A binder for this site has to satisfy two kinds of chemistry at once. The target offers a greasy, aromatic helical surface, rich in isoleucine, leucine and tyrosine, which rewards nonpolar side chains that cover it. Positively charged lysines and arginines are scattered through that surface, and exposed polar groups line its edge. These call for acidic or hydrogen-bonding partners, and they penalize a positive charge set too close.

The target is a nucleotidyltransferase domain-containing protein from Mammaliicoccus sciuri, possibly one domain of it. The binder is a 67-residue minibinder whose first and second helices both face the target. Everything said here about binding, structures and outcomes alike, is computed, not measured.

Target sequence: MEKYKKMIEQFIFDNDEILAAYYGGSIARNDSDSYSDIDLRLVVNEQTYKDKLLSKFTDSFENILFIEDKTNIFSVFHLDDLFKIDVFAFYKDELTPNIWLSNIDIIKDKDKFLSQIKRQSDKTVTISPARIAYIRNKYLAYLIETYKREKEKSFIMLITPSI

Starting binder, the first parent: QTPLEKAEQYNKEGVESIDKLFKIFKKKEEESDEDEEDKFTDEELEARKRFAISQYSTIFWDYLANQ

In silico complex, binder last:
Amino acid sequence: MEKYKKMIEQFIFDNDEILAAYYGGSIARNDSDSYSDIDLRLVVNEQTYKDKLLSKFTDSFENILFIEDKTNIFSVFHLDDLFKIDVFAFYKDELTPNIWLSNIDIIKDKDKFLSQIKRQSDKTVTISPARIAYIRNKYLAYLIETYKREKEKSFIMLITPSI
Amino acid sequence: QTPLEKAEQYNKEGVESIDKLFKIFKKKEEESDEDEEDKFTDEELEARKRFAISQYSTIFWDYLANQ
């Protein structure tokens, strides 16, 4: 884990086109269990060809086992020690405040761009307990209905003569 | 506590509610006078619970991502 973070941070600081970068998911909460994947997010200037930068990043690893998925905007690859790296590239205007940005581990942050979005995400993202309870209760009701219907079908099958 | 941490707690509470509901289903199967071949086995109920938790979590996070 720590050796890959060091390599990633070196790559980020060596490439000036990368304006900001952060870790997401469980690594953003500093959860260090031995099975953690690395979710890397890069914020790049608008002159950057994202696909070329992502290829340069991926090719900087000498121990790739295989590449699971690769597009112009992200790369997902596995290393020979079974670590999984998921990297995305964003232009600044592609990031807006959202719940995922409320809990990120910032690596590089030109002009406090990520810090400002993180703070906005903390303030503007609201969670409605009433809506959550509604969604949960509708799903529980669906599970109950499904259980009853399967029992009714079994009972109907037992009552209905085989023809 | 960040919005994401609060959301994770709400998802956990929903998962716990599904777990409790499947314990009720298991008790109803145990109390049923159906033939054993018409009852859900413990393995069938466990598999259905795992699917339900996965589906609920997808619905939950999709709601949060789109508000």

Each mutant is compared with the current parent, which is replaced only when a mutant is predicted to be better.

## A7→N, F25→L and Y63→A

According to the prediction, these three substitutions together make the binder worse at holding the target, so the parent stays. In the parent, binder Y63 lies against target R131 and I135; A63 scarcely reaches either. L25 keeps F25's contact with target Y147 but loses I144, while N7 gains a side-chain hydrogen bond to the backbone of V125. The lost aromatic surface at 63 and 25 probably outweighs that bond, though the trial cannot separate the three.

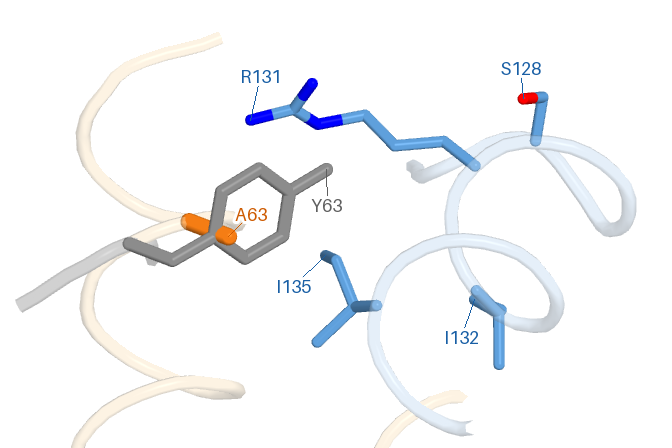
Y63→A beside target S128, R131, I132 and I135, with the old side chain gray, the new one orange and target residues blue. In every panel, a dashed line is a polar contact in that particular model; the description keeps to bonds found in a majority of the models.

## L4→R

This substitution is predicted to enhance affinity, and the mutant becomes the parent. Binder L4 sits at the start of helix 1, touching target I99, W100 and N103, and its backbone hydrogen-bonds to S102. R4 keeps W100 and N103 but gives up I99 and the backbone bond. On contacts alone this looks like a loss, so they do not explain the gain.

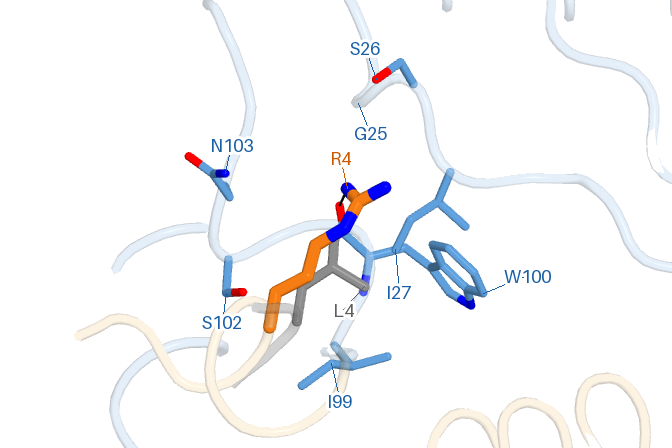
L4→R near target G25, S26, I27, I99, W100, S102 and N103.

## Q55→H

If Q55 became H, binding would probably be untouched, by this prediction; the parent stays. Binder Q55, on helix 2, hydrogen-bonds to target Y139 and rests against it. H55 does both as well. The likely reason is that histidine is also polar and can hydrogen-bond, so the tyrosine keeps a suitable partner.

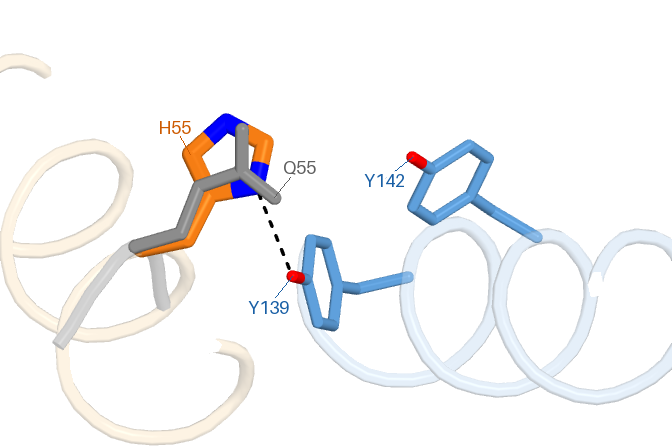
Q55→H beside target Y139 and Y142.

## S17→E

Annotation for S17→E: predicted affinity-neutral, and the parent is unchanged. Binder S17, in the middle of helix 1, touches target L140. The longer E17 keeps that contact and also reaches R136. An acidic group near an arginine should be welcome, but no salt bridge forms in the model, which may be why the extra reach brings no gain.

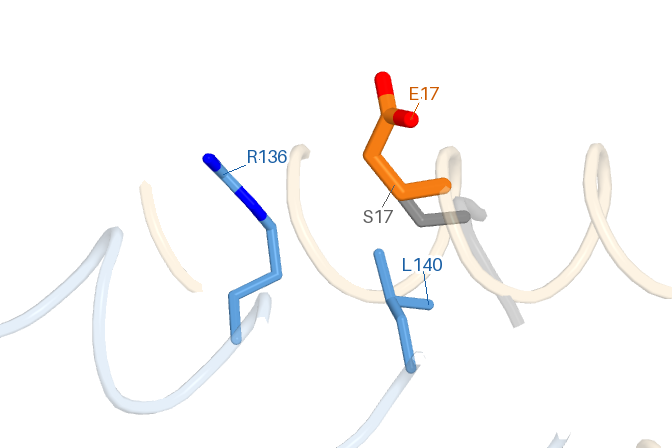
S17→E beside target R136 and L140.

## R4→V, Q9→A and S17→E

Given these three substitutions, the model would expect binding that is unaltered, and the parent keeps R4, Q9 and S17. V4 exchanges R4's contacts with target W100 and N103 for one with I99, a nonpolar match. Binder Q9 does not touch the target, and neither does A9. E17 again reaches R136 while holding L140. The gains and losses at position 4 plausibly offset each other.

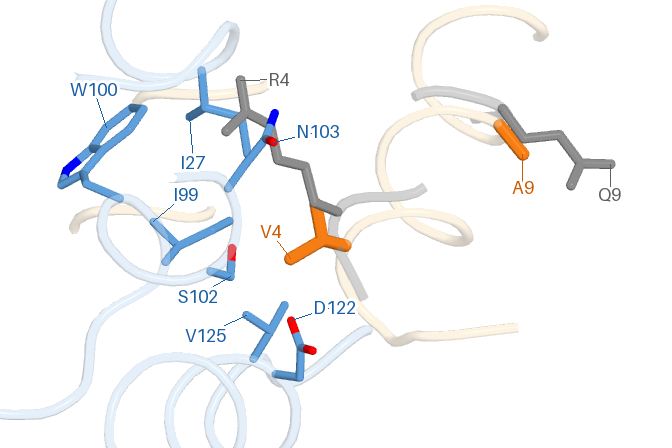
R4→V and Q9→A near target I27, I99, W100, S102, N103, D122 and V125.

## L21→M

According to the prediction, L21→M makes the binder no better or worse at holding the target; the parent stays. Binder L21 sits over target L140, L143 and I144. M21 keeps L140 and I144, while neighboring binder residues F22 and F25 pick up L143. Binder D38 also gains a salt bridge with target K153. Methionine is nonpolar and similar in size to leucine, so the greasy patch probably stays covered.

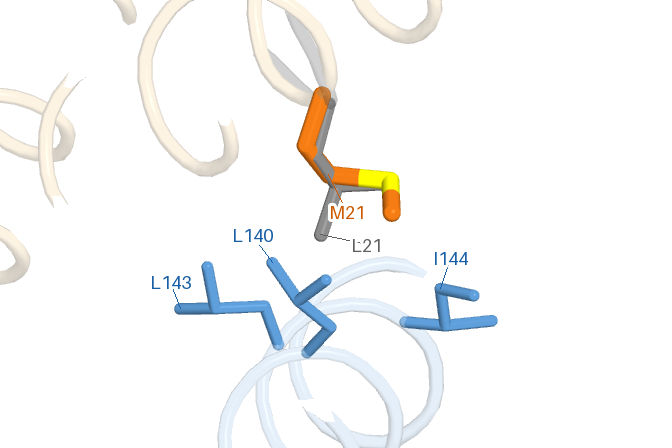
L21→M over target L140, L143 and I144.

## K28→A

This substitution is predicted to leave affinity intact, and K28 remains in the parent. Binder K28 lies against target Y147 near the end of helix 1, and A28 is too short to do more than graze it. The lysine makes no hydrogen bond or salt bridge with the target here, so its contact is probably a minor one.

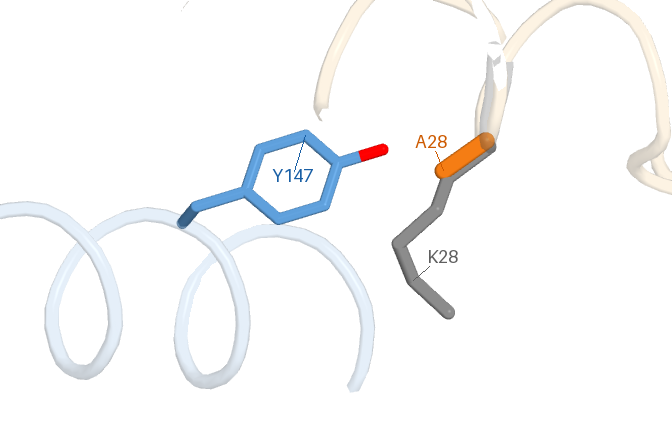
K28→A beside target Y147, with the old binder laid onto the new pose.

## L64→F

If L64 became F, binding would probably be untouched, according to the model; the parent is retained. Binder L64, near the end of helix 2, meets target I99. F64 still does, and adds I127. Nearby, binder E5 gains contact with N103 and Q67 with T126. Both side chains are nonpolar, which likely explains why the swap is tolerated, but the added contacts bring no predicted benefit.

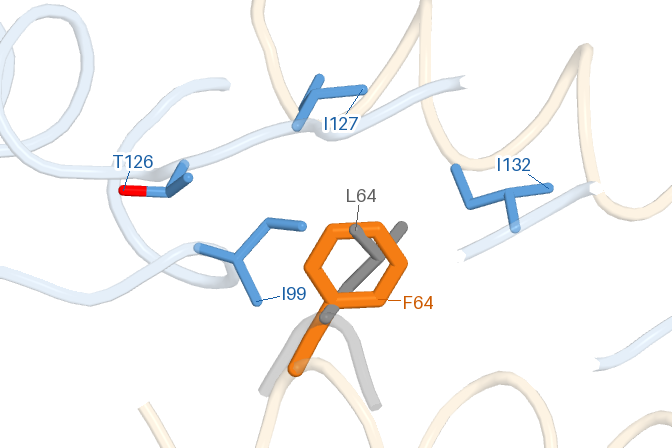
L64→F near target I99, T126, I127 and I132.

## F40→Y, Y56→R and L64→D

Annotation for this triple mutant: strongly affinity-reducing, as predicted, so the parent stays. Y40 keeps target Y147 and K151 and hydrogen-bonds to E150. R56, however, loses R136 and most of its contact with Y139, and D64 trades I99 for a salt bridge with R131. The binder also settles in a shifted position, and Q55 loses Y139 entirely. Putting charges where an aromatic and a leucine had been is the likeliest problem, though no single substitution can be blamed.

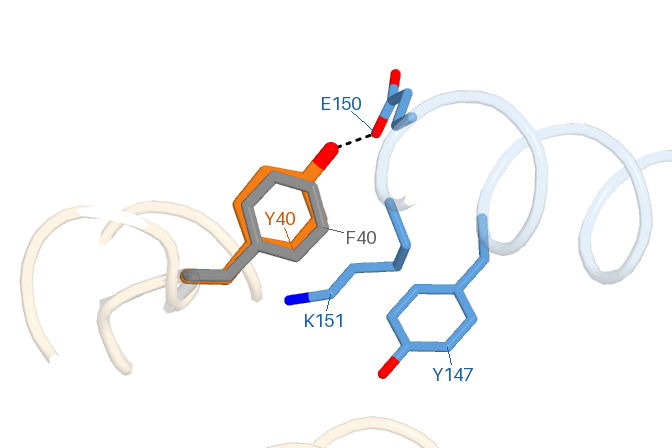
F40→Y beside target Y147, E150 and K151, with the old binder laid onto the new pose.

## A7→S, F25→M and Y63→L

Given these substitutions, the model would expect binding that is diminished, and the parent is kept. L63 still touches target I135 but no longer R131. M25 holds Y147 and loses I144. S7 gives up even the slight contact that A7 had with I99 and I127, and binder R4 drops W100. Losing aromatic surface at 63 and 25 may again contribute, but the three effects are not separated.

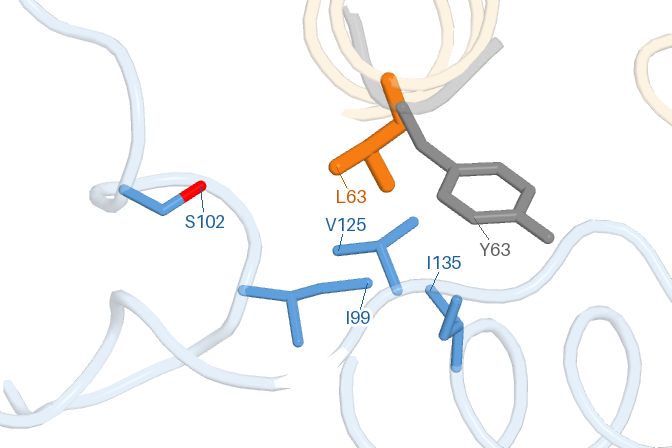
Y63→L near target I99, S102, V125 and I135, with the old binder laid onto the new pose.

## A7→I, F40→N and Y63→W

According to the prediction, this combination makes the binder worse at holding the target; the parent stands. W63 keeps target R131 and I135 and adds I132, while I7 makes firm contact with I127. N40 retains only a hydrogen bond to E150, losing F40's cover over Y147 and K151. Binder D38 also loses its backbone bond to K151. The lost aromatic cover at 40 is a plausible cause, but a poor fit of the larger side chains cannot be excluded.

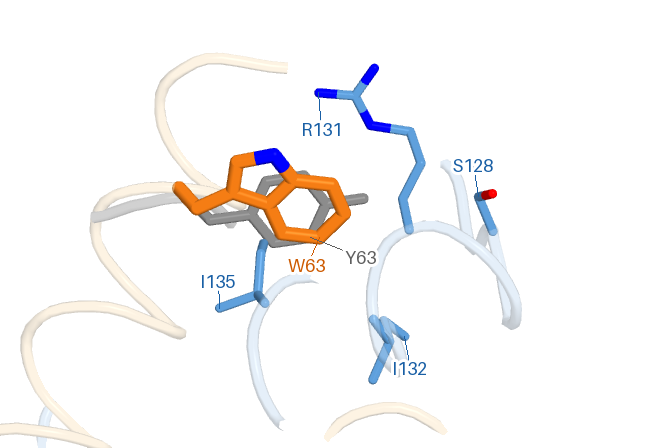
Y63→W beside target S128, R131, I132 and I135.

## P3→S, E16→D and Q55→H

Together these substitutions are predicted to leave affinity intact, so the parent does not change. Binder P3 touches target D122 and V125. S3 keeps both and adds hydrogen bonds to D122 from its backbone and its side chain. Position 16 stays clear of the target, and H55 preserves the bond to Y139. The contacts do not show why the new bonds at position 3 yield no gain.

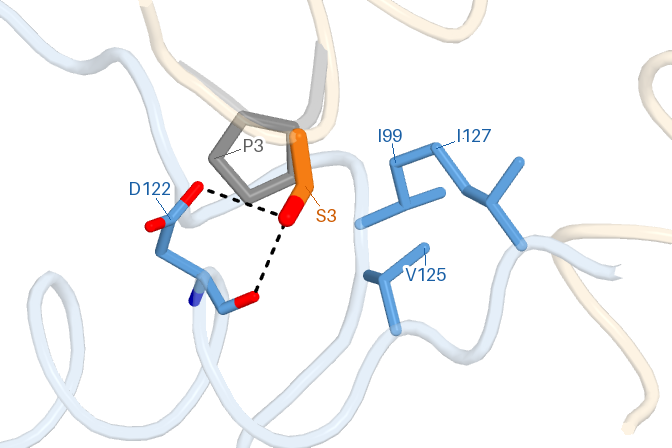
P3→S near target I99, D122, V125 and I127.

## P3→N, R4→V and S17→E

If these three substitutions were made, binding would probably be improved, according to the model, and this mutant becomes the parent. The side chain of N3 hydrogen-bonds to the backbone of target D122 and V125, and its own backbone bonds to D122. V4 leaves W100, touches S102 and N103, and gains a backbone bond to D122. E17 spans R136 and L140. Elsewhere, binder E8 hydrogen-bonds to N103, A7 meets I127 and W61 meets I99.

S17→E alone was neutral, as was R4→V with S17→E and Q9→A. That points towards N3, perhaps through its added polar bonds, but N3 is never tested alone.

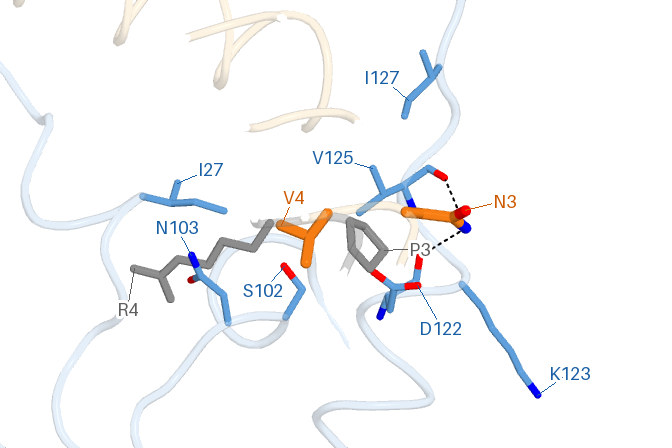
P3→N and R4→V near target I27, S102, N103, D122, K123, V125 and I127.

## Q1→L

Annotation for Q1→L: predicted affinity-neutral; the parent keeps Q1. Neither Q1 nor L1, at the binder's very first position, touches the target. Binder V4 does gain contact with target I27. A side chain that stays off the target probably has little direct say in binding.

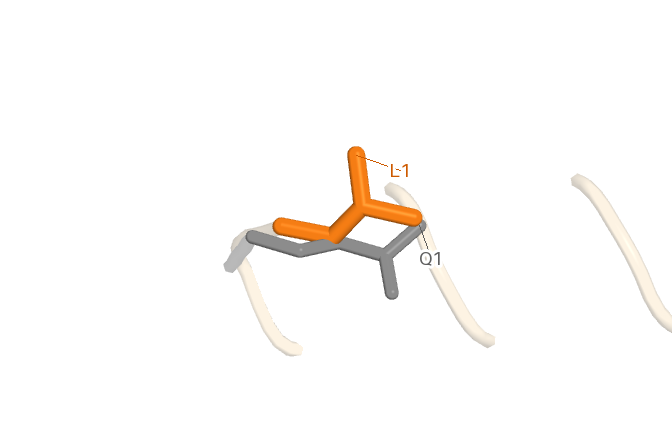
Q1→L, with no target residue close enough to be drawn.

## K28→A, on the new parent

Given K28→A in this background, the model would expect binding that is unaltered, and the parent stays. As before, the binder's lysine rests against target Y147 and alanine all but loses it. The same neutral prediction on two parents strengthens the inference that this contact is dispensable.

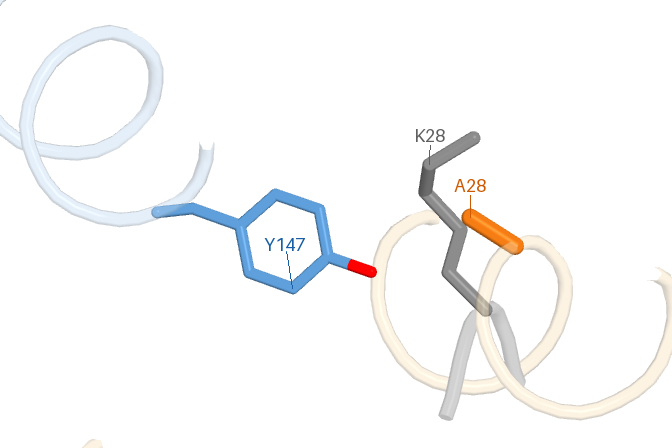
K28→A beside target Y147, on the new parent.

## N11→Y

According to the prediction, N11→Y makes the binder no better or worse at holding the target, so N11 remains. This helix 1 position has no lasting contact with the target, and the larger, aromatic Y11 makes none either. Size and aromaticity probably help only where there is a surface to meet.

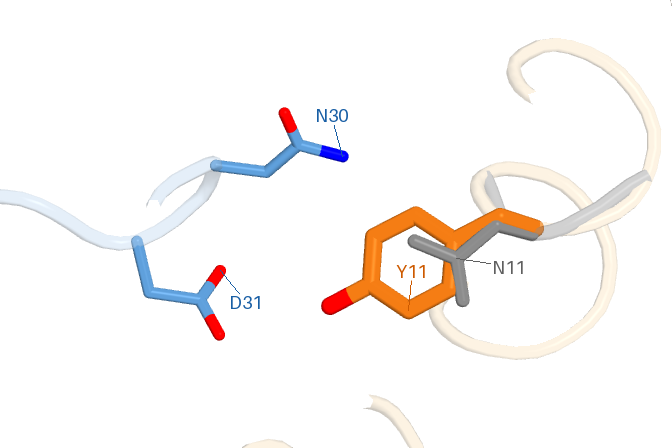
N11→Y, with target N30 and D31 drawn.

## Y10→V, G14→R and L64→I

This combination is predicted to diminish affinity, and the parent is retained. Binder Y10 spans target I127, P129 and I132; V10 keeps only I127. R14 presses against R136, placing two positive charges close together. I64 holds I99 and adds V125, and binder E17 now forms a salt bridge with R136. Repulsion at R136 and the lost aromatic reach at 10 are both plausible causes, and the trial does not divide them.

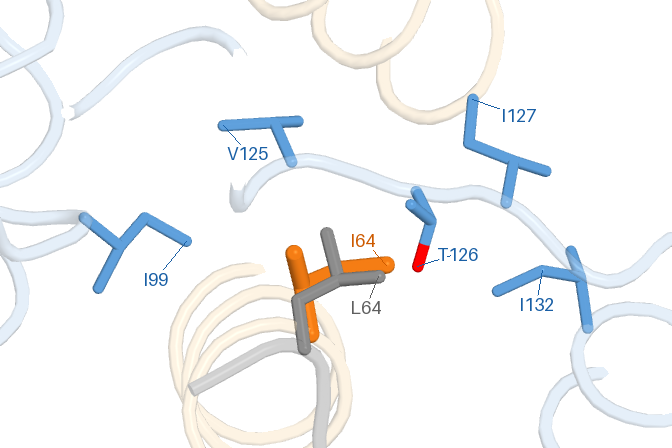
L64→I near target I99, V125, T126, I127 and I132.

## K6→I, F25→M and D38→Y

If these substitutions were made, binding would probably be untouched, by this prediction, and the parent is not replaced. I6 keeps K6's contact with target I127. M25 holds Y147 but loses I144. Y38 gives up D38's salt bridge with K153, keeps the backbone bond to K151, and covers F155 and L158 instead. New nonpolar contact may compensate for the lost charge pair.

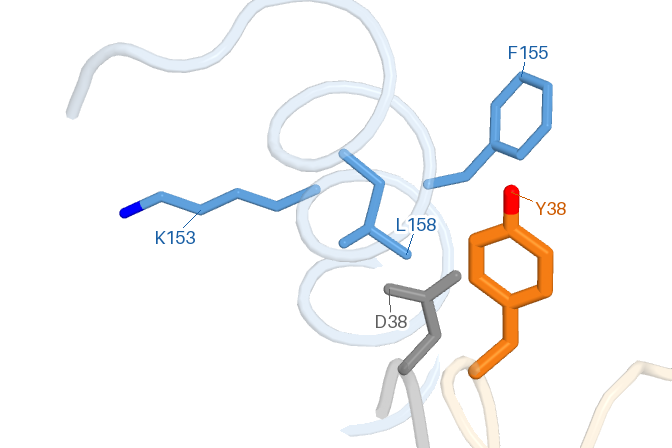
D38→Y beside target K153, F155 and L158.

## The overall best

The best design is the mutant carrying N3, V4 and E17. It is predicted to bind far better than the starting binder, with a confidently modelled interface.

Final binder: QTNVEKAEQYNKEGVEEIDKLFKIFKKKEEESDEDEEDKFTDEELEARKRFAISQYSTIFWDYLANQ

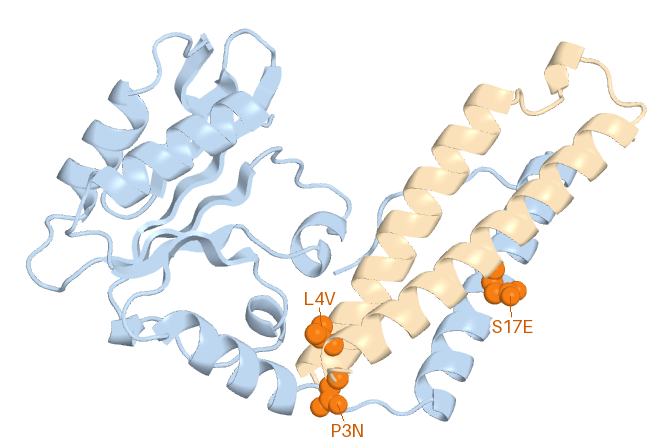
The whole final complex, target pale blue and binder pale orange, with side chains that differ from the start as orange spheres.

## What this target wants from a binder

The predictions favor a nonpolar core on helix 1: I18, L21 and F25 over target Y139, L143, I144 and Y147. Methionine is tolerated at 21, and at 25 in one combination. On helix 2, position 55 needs a polar side chain that can bond to Y139, and either glutamine or histidine serves. Position 64 accepts leucine or phenylalanine over I99; aspartate there appears only in the mutant that fares far worse.

Aromatic residues look worth keeping at 10, 40, 56 and 63. Every replacement tried at 63 (alanine, leucine, tryptophan) sits in a weakened combination, so tyrosine is the safest choice there, though never proven alone. At the start of helix 1, asparagine at 3 beside valine at 4 gives the favored polar bonding around D122 and V125.

Acidic residues suit the target's positive charges: E29 and E34 pair with K151, and D38 with K153, although tyrosine at 38 is tolerated in combination. E17 near R136 is harmless alone and part of the best design. The main things to avoid are new positive charge near R136 and charge in place of nonpolar or aromatic cover. Positions 1 and 11, which do not touch the target, offer little to gain, and K28 can be trimmed without predicted cost.